Scientist: The target is a succinylglutamate desuccinylase/aspartoacylase from Cellvibrionaceae, possibly one domain of it: MKHVAANTTLLHAETSDPIALTRIYNTKVNLTIWDRPLNNHLQGYTRSLCTSHQQLQIKFCGNLTAIEKHLQFELPANAGKQDFIDDVVLLVDMFSELFEMGNVGLRLAVLTKAMCPRFHVDNVPVRLITTYYGAATEWVDNQHTWRDERGRVEVSDLARIQNLQAGQVSLFKGETWIGNKGKGVVHRSPVADTNNPRCVLTLDCV

The starting design is a 67-residue minibinder: MSDKEKKDFLALKYARKWWREGGKKLSSEENDEFYDILAEAANNPEISVEEYDKFAREFVDEFLKEL

Modelled complex:
Amino acid sequence: MKHVAANTTLLHAETSDPIALTRIYNTKVNLTIWDRPLNNHLQGYTRSLCTSHQQLQIKFCGNLTAIEKHLQFELPANAGKQDFIDDVVLLVDMFSELFEMGNVGLRLAVLTKAMCPRFHVDNVPVRLITTYYGAATEWVDNQHTWRDERGRVEVSDLARIQNLQAGQVSLFKGETWIGNKGKGVVHRSPVADTNNPRCVLTLDCV
Amino acid sequence: MSDKEKKDFLALKYARKWWREGGKKLSSEENDEFYDILAEAANNPEISVEEYDKFAREFVDEFLKEL
């Protein structure tokens, strides 16, 4: 008989202030969401990446200055490029401040397929995810999830799939956050294809 | 950065200082009340970046002395 193991009361914190991100320190909070608008120049730039640079894949680890220089070098020139880089640098700065990181692992990609279409948890302490363009991450409450006998994530047919929105900045606790084993945010990649691309930023502890 | 973004970053900075230096000893509810005060001030368009920085620093430092 399978035992339902997801019996933790986990909360999410959502607000229009970046202070929502600090709620990640609360042991009852698994997911924080900073709901914010993106300016039109930034939106235009990320749309241009998704329409004209569908092969874009940037993976880099460095401090704030090194990341900014790397993005200036790697990103294509177009209107709004500096607005986009300024925003990424802001998020890197906030992430490094929150977790006392000198270096941050950055991934920035245009995705034309669902990279992780099955519901899963991350085997990291915490991850910052934001979608600049296109469909954003899908997630479910942990109360409707469990781990099978091999430790794999299972999701009830009763689970309500919830969607993040483009522009929202989120912190996802993973399985290696102290005391969070079995409590990581259960999530998956939304559908994407060449007609519905996504521009996604991921920041990791290094 | 816009003035709103500068205040948002300062709010995050002072919330982290609060958590690290004292807030982790408190209940989630007590911490949330503190964070709400920082957020409300950051959202007030009548408060400049410089005024917010002074307010938030003094607010955090004063309450940390009481712990």
């Amino acid at each position: 008989m399978k035992h339902v193991a997801a019996n933790t009361t986990l909360l999410h914190a959502e607000t229009s202030d970046p202070i929502a991100l600090t709620r990640i320190y609360n042991t009852k909070v698994n997911l924080t969401i900073w709901d914010r608008p993106l300016n039109n120049h930034l939106q235009g730039y990320t749309r241009s990446l998704c329409t004209s640079h569908q092969q874009l894949q940037i993976k880099f680890c460095g401090n704030l200055t090194a990341i900014e220089k790397h993005l200036q070098f790697e990103l294509p020139a177009n209107a709004g490029k500096q607005d986009f880089i300024d925003d990424v640098v802001l998020l890197v700065d906030m992430f490094s401040e929150l977790f006392e990181m000198g270096n941050v692992g950055l991934r920035l990609a245009v995705l034309t397929k669902a990279m992780c279409p099955r519901f899963h948890v991350d085997n990291v302490p915490v991850r910052l995810i934001t979608t600049y363009y296109g469909a954003a991450t899908e997630w479910v409450d942990n109360q409707h999830t469990w781990r099978d006998e091999r430790g794999r994530v299972e999701v009830s047919d009763l689970a309500r799939i919830q969607n993040l929105q483009a522009g929202q900045v989120s912190l996802f606790k993973g399985e290696t956050w102290i005391g969070n084993k079995g409590k990581g945010v259960v999530h998956r990649s939304p559908v994407a294809d060449t007609n519905n691309p996504r521009c996604v930023l991921t920041l990791d502890c290094v | 950065m816009s003035d709103k973004e500068k205040k948002d970053f300062l709010a995050l900075k002072y919330a982290r200082k609060w958590w690290r230096e004292g807030g982790k000893k408190l209940s989630s509810e007590e911490n949330d009340e503190f964070y709400d005060i920082l957020a409300e001030a950051a959202n007030n368009p009548e408060i400049s970046v410089e005024e917010y920085d002074k307010f938030a620093r003094e607010f955090v430092d004063e309450f940390l002395k009481e712990l």

How does it sit?

Colleague: Every structure and change in binding here is a computed prediction, with no measurement behind it. The binder's first helix lays F9 and L12 against target M94, while its R16 and R20 form salt bridges with target E100. On its second helix, Y35, L38 and A39 cover target I19, and D32 and D36 pair with target R23.

Scientist: What does L26W/Y35L do to the binder?

Colleague: This mutant ranks higher and becomes the baseline. Leucine keeps the tyrosine's contacts with target I19 and R23, and binder W19 gains contacts with target T22 and R23. Loop position 26 has no steady target contact before or after. The smaller leucine may let the helices settle better, but neither substitution can be credited alone.

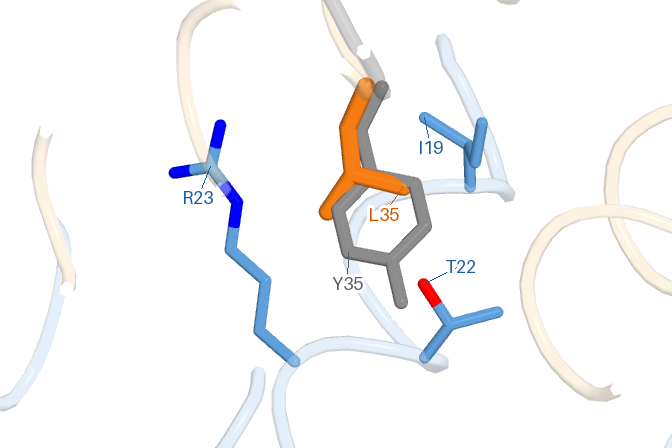
Y35L beside target I19, T22 and R23, with the old side chain gray, the new one orange and target residues blue. These views use one predicted model apiece and draw its polar contacts as dashes; the text counts only contacts that most of the models share.

Scientist: And L35I?

Colleague: It ranks lower, so leucine stays. Isoleucine still meets target I19 and R23, but binder W19 stops packing against target T22 and R23. Branching next to the backbone may fit this helical site less well.

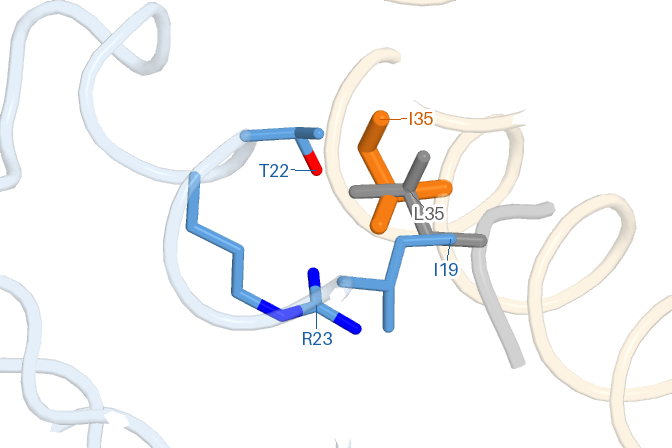
L35I with target I19, T22 and R23.

Scientist: What about R16E/D32Y?

Colleague: Predicted binding is far weaker. In the baseline, binder R16 pairs with target E97 and E100, and binder D32 with target R23. The mutant cannot be placed reliably, so its contacts are unknown. Putting an acid among acids while removing another salt bridge is a plausible cause.

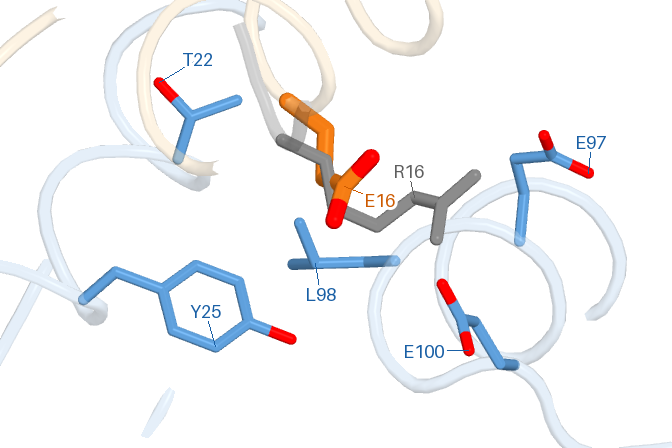
R16E with target T22, Y25, E97, L98 and E100.

Scientist: How does D8M fare?

Colleague: It ranks far higher and joins the baseline. The aspartate touches target P18 but lies near the like charge of target D17. Methionine rests against target P18, I19 and M94, and the binder shifts, bringing its F9, A11 and K13 onto target L90, I19 and E97, respectively. Exchanging repulsion for nonpolar packing probably explains the gain.

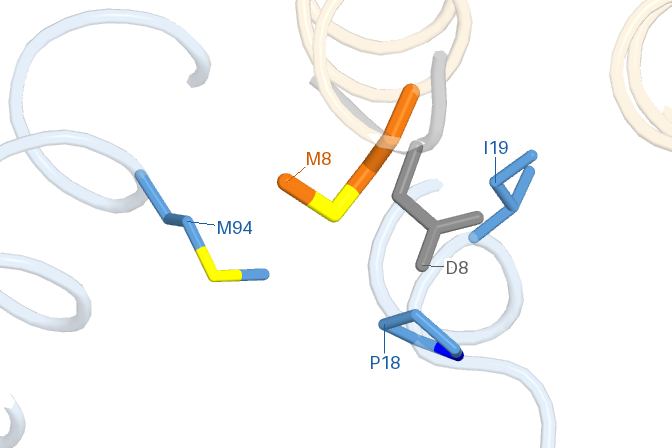
D8M with target P18, I19 and M94.

Scientist: What happens with K13I?

Colleague: It is predicted to be very harmful. Lysine lies along target E97, whereas isoleucine only grazes it, and binder R20 loses its hydrogen bond to the backbone of target F99. A long, positive side chain seems better suited to this acidic edge.

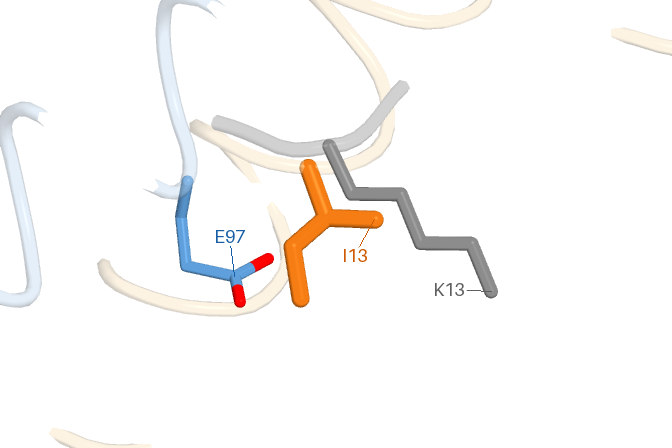
K13I beside target E97.

Scientist: And D36A/A42L, on the second helix?

Colleague: That pair ranks far lower. Alanine gives up the salt bridge to target R23. Leucine at 42 makes fuller contact with target I19, but binder M8 loses its own contact there. Lost charge pairing, crowding or both could be responsible.

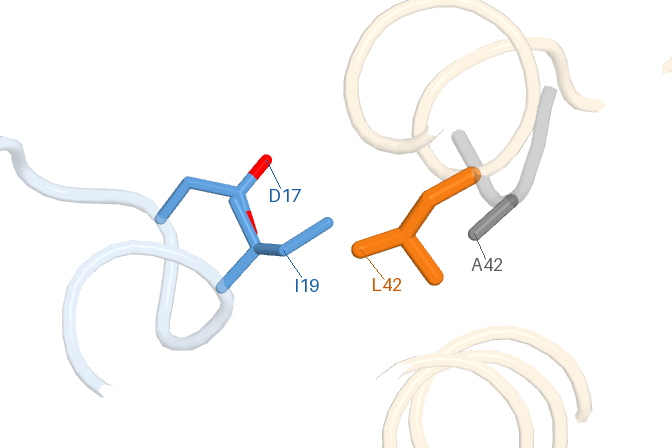
A42L with target D17 and I19.

Scientist: What comes of R16L/L35V?

Colleague: This mutant is expected to be a much weaker binder. Leucine at 16 still touches target Y25 and L98 but cannot reproduce arginine's salt bridge and backbone hydrogen bond to target E97. Valine at 35 trades target T22 for I19, and the binder shifts, with its M8 leaving target I19 and M94. The lost polar bonds may matter, though the two effects cannot be separated.

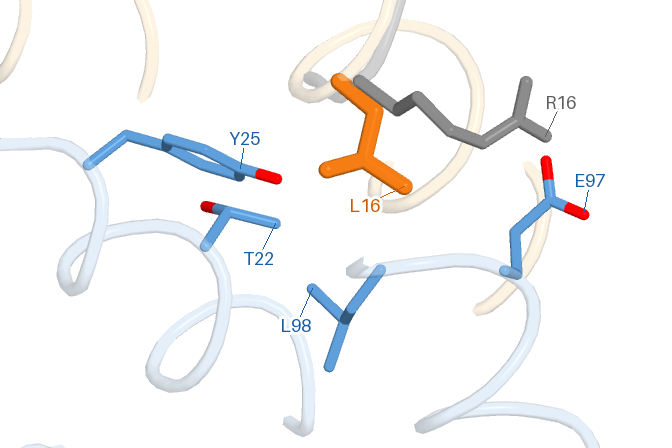
R16L with target T22, Y25, E97 and L98, the old binder laid onto the new pose.

Scientist: How about A11L?

Colleague: It ranks far lower. Both side chains touch target I19, but with leucine, binder M8 loses that residue and binder L12 loses target E97. The site appears to have room only for something small.

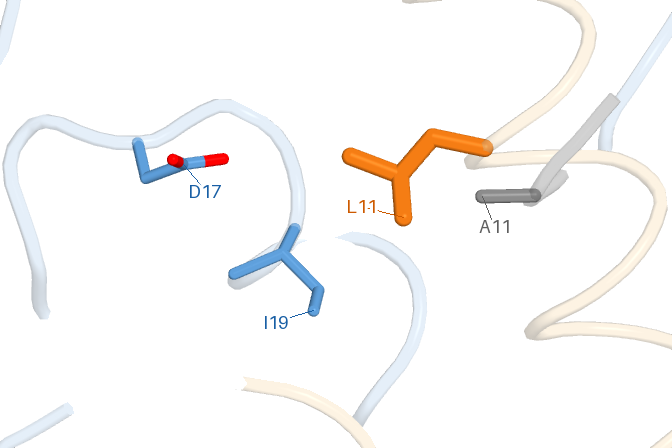
A11L with target D17 and I19.

Scientist: And W19F?

Colleague: Predicted binding is weaker. Tryptophan spans target Y25, T27 and W177, while phenylalanine reaches only Y25. Binder S28 also loses a backbone hydrogen bond to target N26. The larger ring system probably helps bridge the target's helix and neighboring loops.

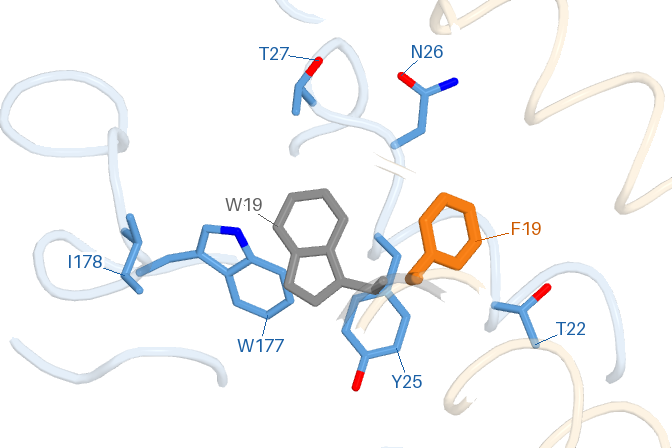
W19F with target T22, Y25, N26, T27, W177 and I178.

Scientist: What does L12V/R20H give?

Colleague: It ranks far lower. In the baseline, binder L12 sits against target M94, E97 and L98, and binder R20 bonds to target E100 and the F99 backbone. No dependable arrangement emerges for the mutant. Both replacements are shorter, and histidine is usually uncharged, so either could loosen the first helix's hold.

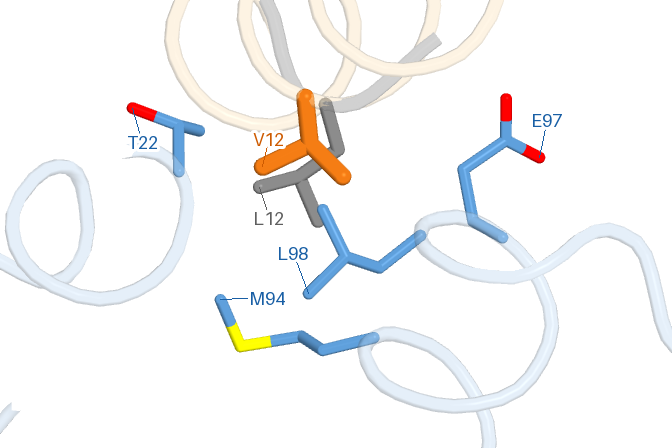
L12V with target T22, M94, E97 and L98.

Scientist: What about N31Q/F59L?

Colleague: Predicted binding is far stronger, and both substitutions enter the baseline. Glutamine keeps asparagine's contact with target N26 and adds hydrogen bonds to the backbone and side chain of target T27, presumably through its extra reach. Position 59, on the binder's third helix, has no lasting target contact either way, though it could contribute through the fold.

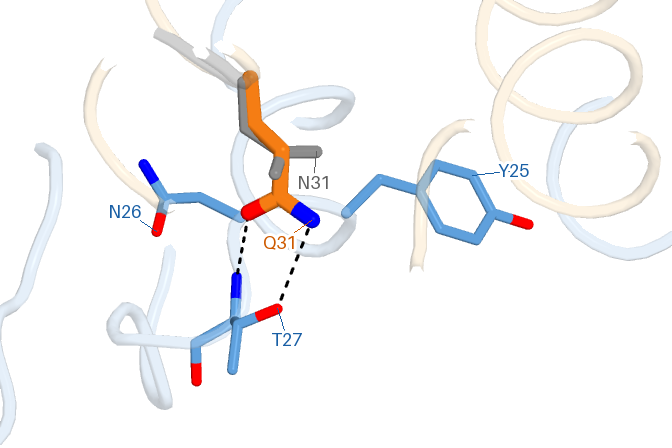
N31Q with target Y25, N26 and T27.

Scientist: How does M8I/L35E compare?

Colleague: It ranks lower. Isoleucine retains target P18 and I19 but misses M94. Glutamate keeps leucine's contacts with target T22 and R23 and adds a hydrogen bond to T22. That bond may not repay the shorter reach at 8 or the cost of partly burying a charge.

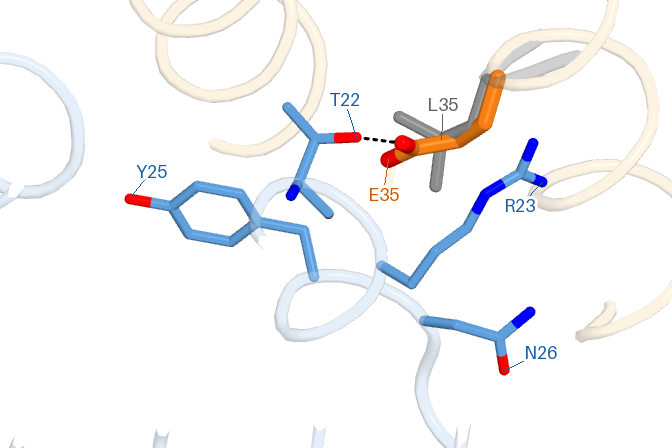
L35E with target T22, R23, Y25 and N26.

Scientist: And A15Y/L35Y?

Colleague: The pair is predicted to be very harmful. Tyrosine at 15 extends beyond target T22 to Y25, while tyrosine at 35 leaves T22 for target I19 and A20. Binder R16 loses its packing against target L98 and F99, suggesting that the added bulk displaces useful neighbors.

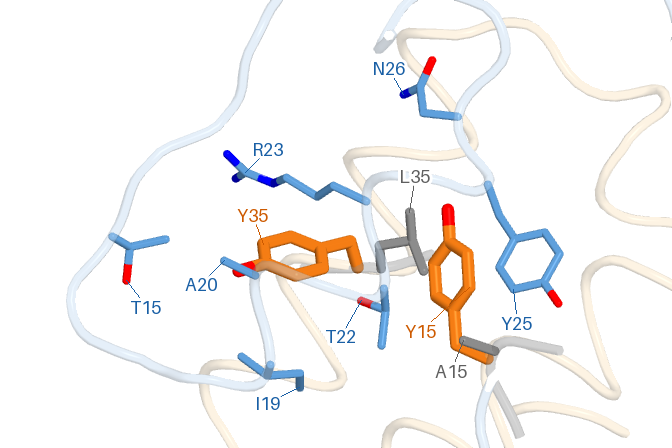
L35Y and A15Y with target T15, I19, A20, T22, R23, Y25 and N26.

Scientist: What happens with R16M/D32Y?

Colleague: A much weaker binder is expected. Methionine keeps target Y25 and L98 but lacks arginine's bonds to target E97. Tyrosine leans on target L11 and R23, replacing aspartate's polar bonds to target R23 and N26. The binder shifts, and its M8 loses target I19 and M94. Packing alone seems a poor replacement for these charged interactions.

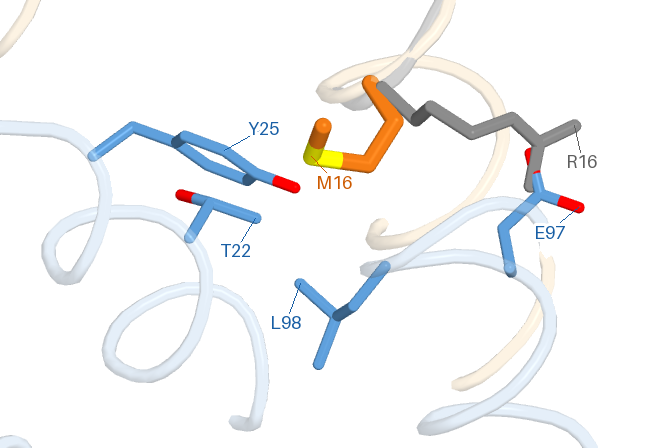
R16M with target T22, Y25, E97 and L98, the old binder laid onto the new pose.

Scientist: And L12F/K24G?

Colleague: It ranks about the same, so the baseline stands. Phenylalanine keeps leucine's contacts with target M94 and L98 and adds target L21, T22 and E97, but binder K13, R16 and W19 lose some packing, perhaps offsetting that. Loop position 24 only brushes target T27 as either lysine or glycine.

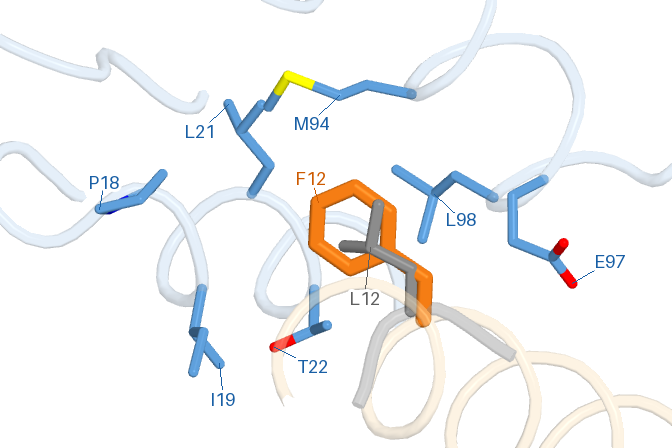
L12F with target P18, I19, L21, T22, M94, E97 and L98.

Scientist: Which design is best overall?

Colleague: The one carrying D8M/L26W/N31Q/Y35L/F59L, which ranks far higher than the start and has a confidently predicted interface: MSDKEKKMFLALKYARKWWREGGKKWSSEEQDEFLDILAEAANNPEISVEEYDKFARELVDEFLKEL

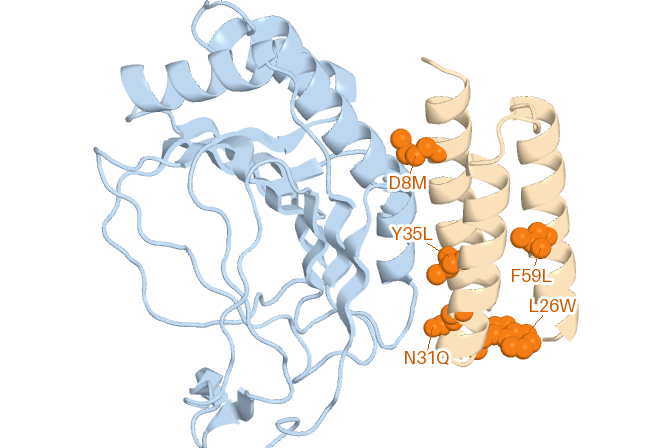
The final complex, with the target pale blue, the binder pale orange and side chains that differ from the start as orange spheres.

Scientist: So what does this target want from a binder?

Colleague: The predictions favor a nonpolar center flanked by matched charges. On the binder's first helix, that means a long nonpolar methionine at 8 spanning target P18, I19 and M94, with F9 and L12 alongside, a small alanine at 11, and tryptophan at 19 against target Y25 and W177. Long, positive K13, R16 and R20 face target E97 and E100. On the second helix, acidic D32 and D36 meet target R23, leucine at 35 fits against target T22 and R23, and glutamine at 31 reaches target T27.

They disfavor an acid at binder position 8, isoleucine at 13 or 35, added bulk at 11 and a smaller ring at 19. Removing the charges at 16, 20, 32 or 36, or enlarging 15 or 42, also looks unfavorable, although that evidence, like the case for glutamine at 31, comes only from paired substitutions.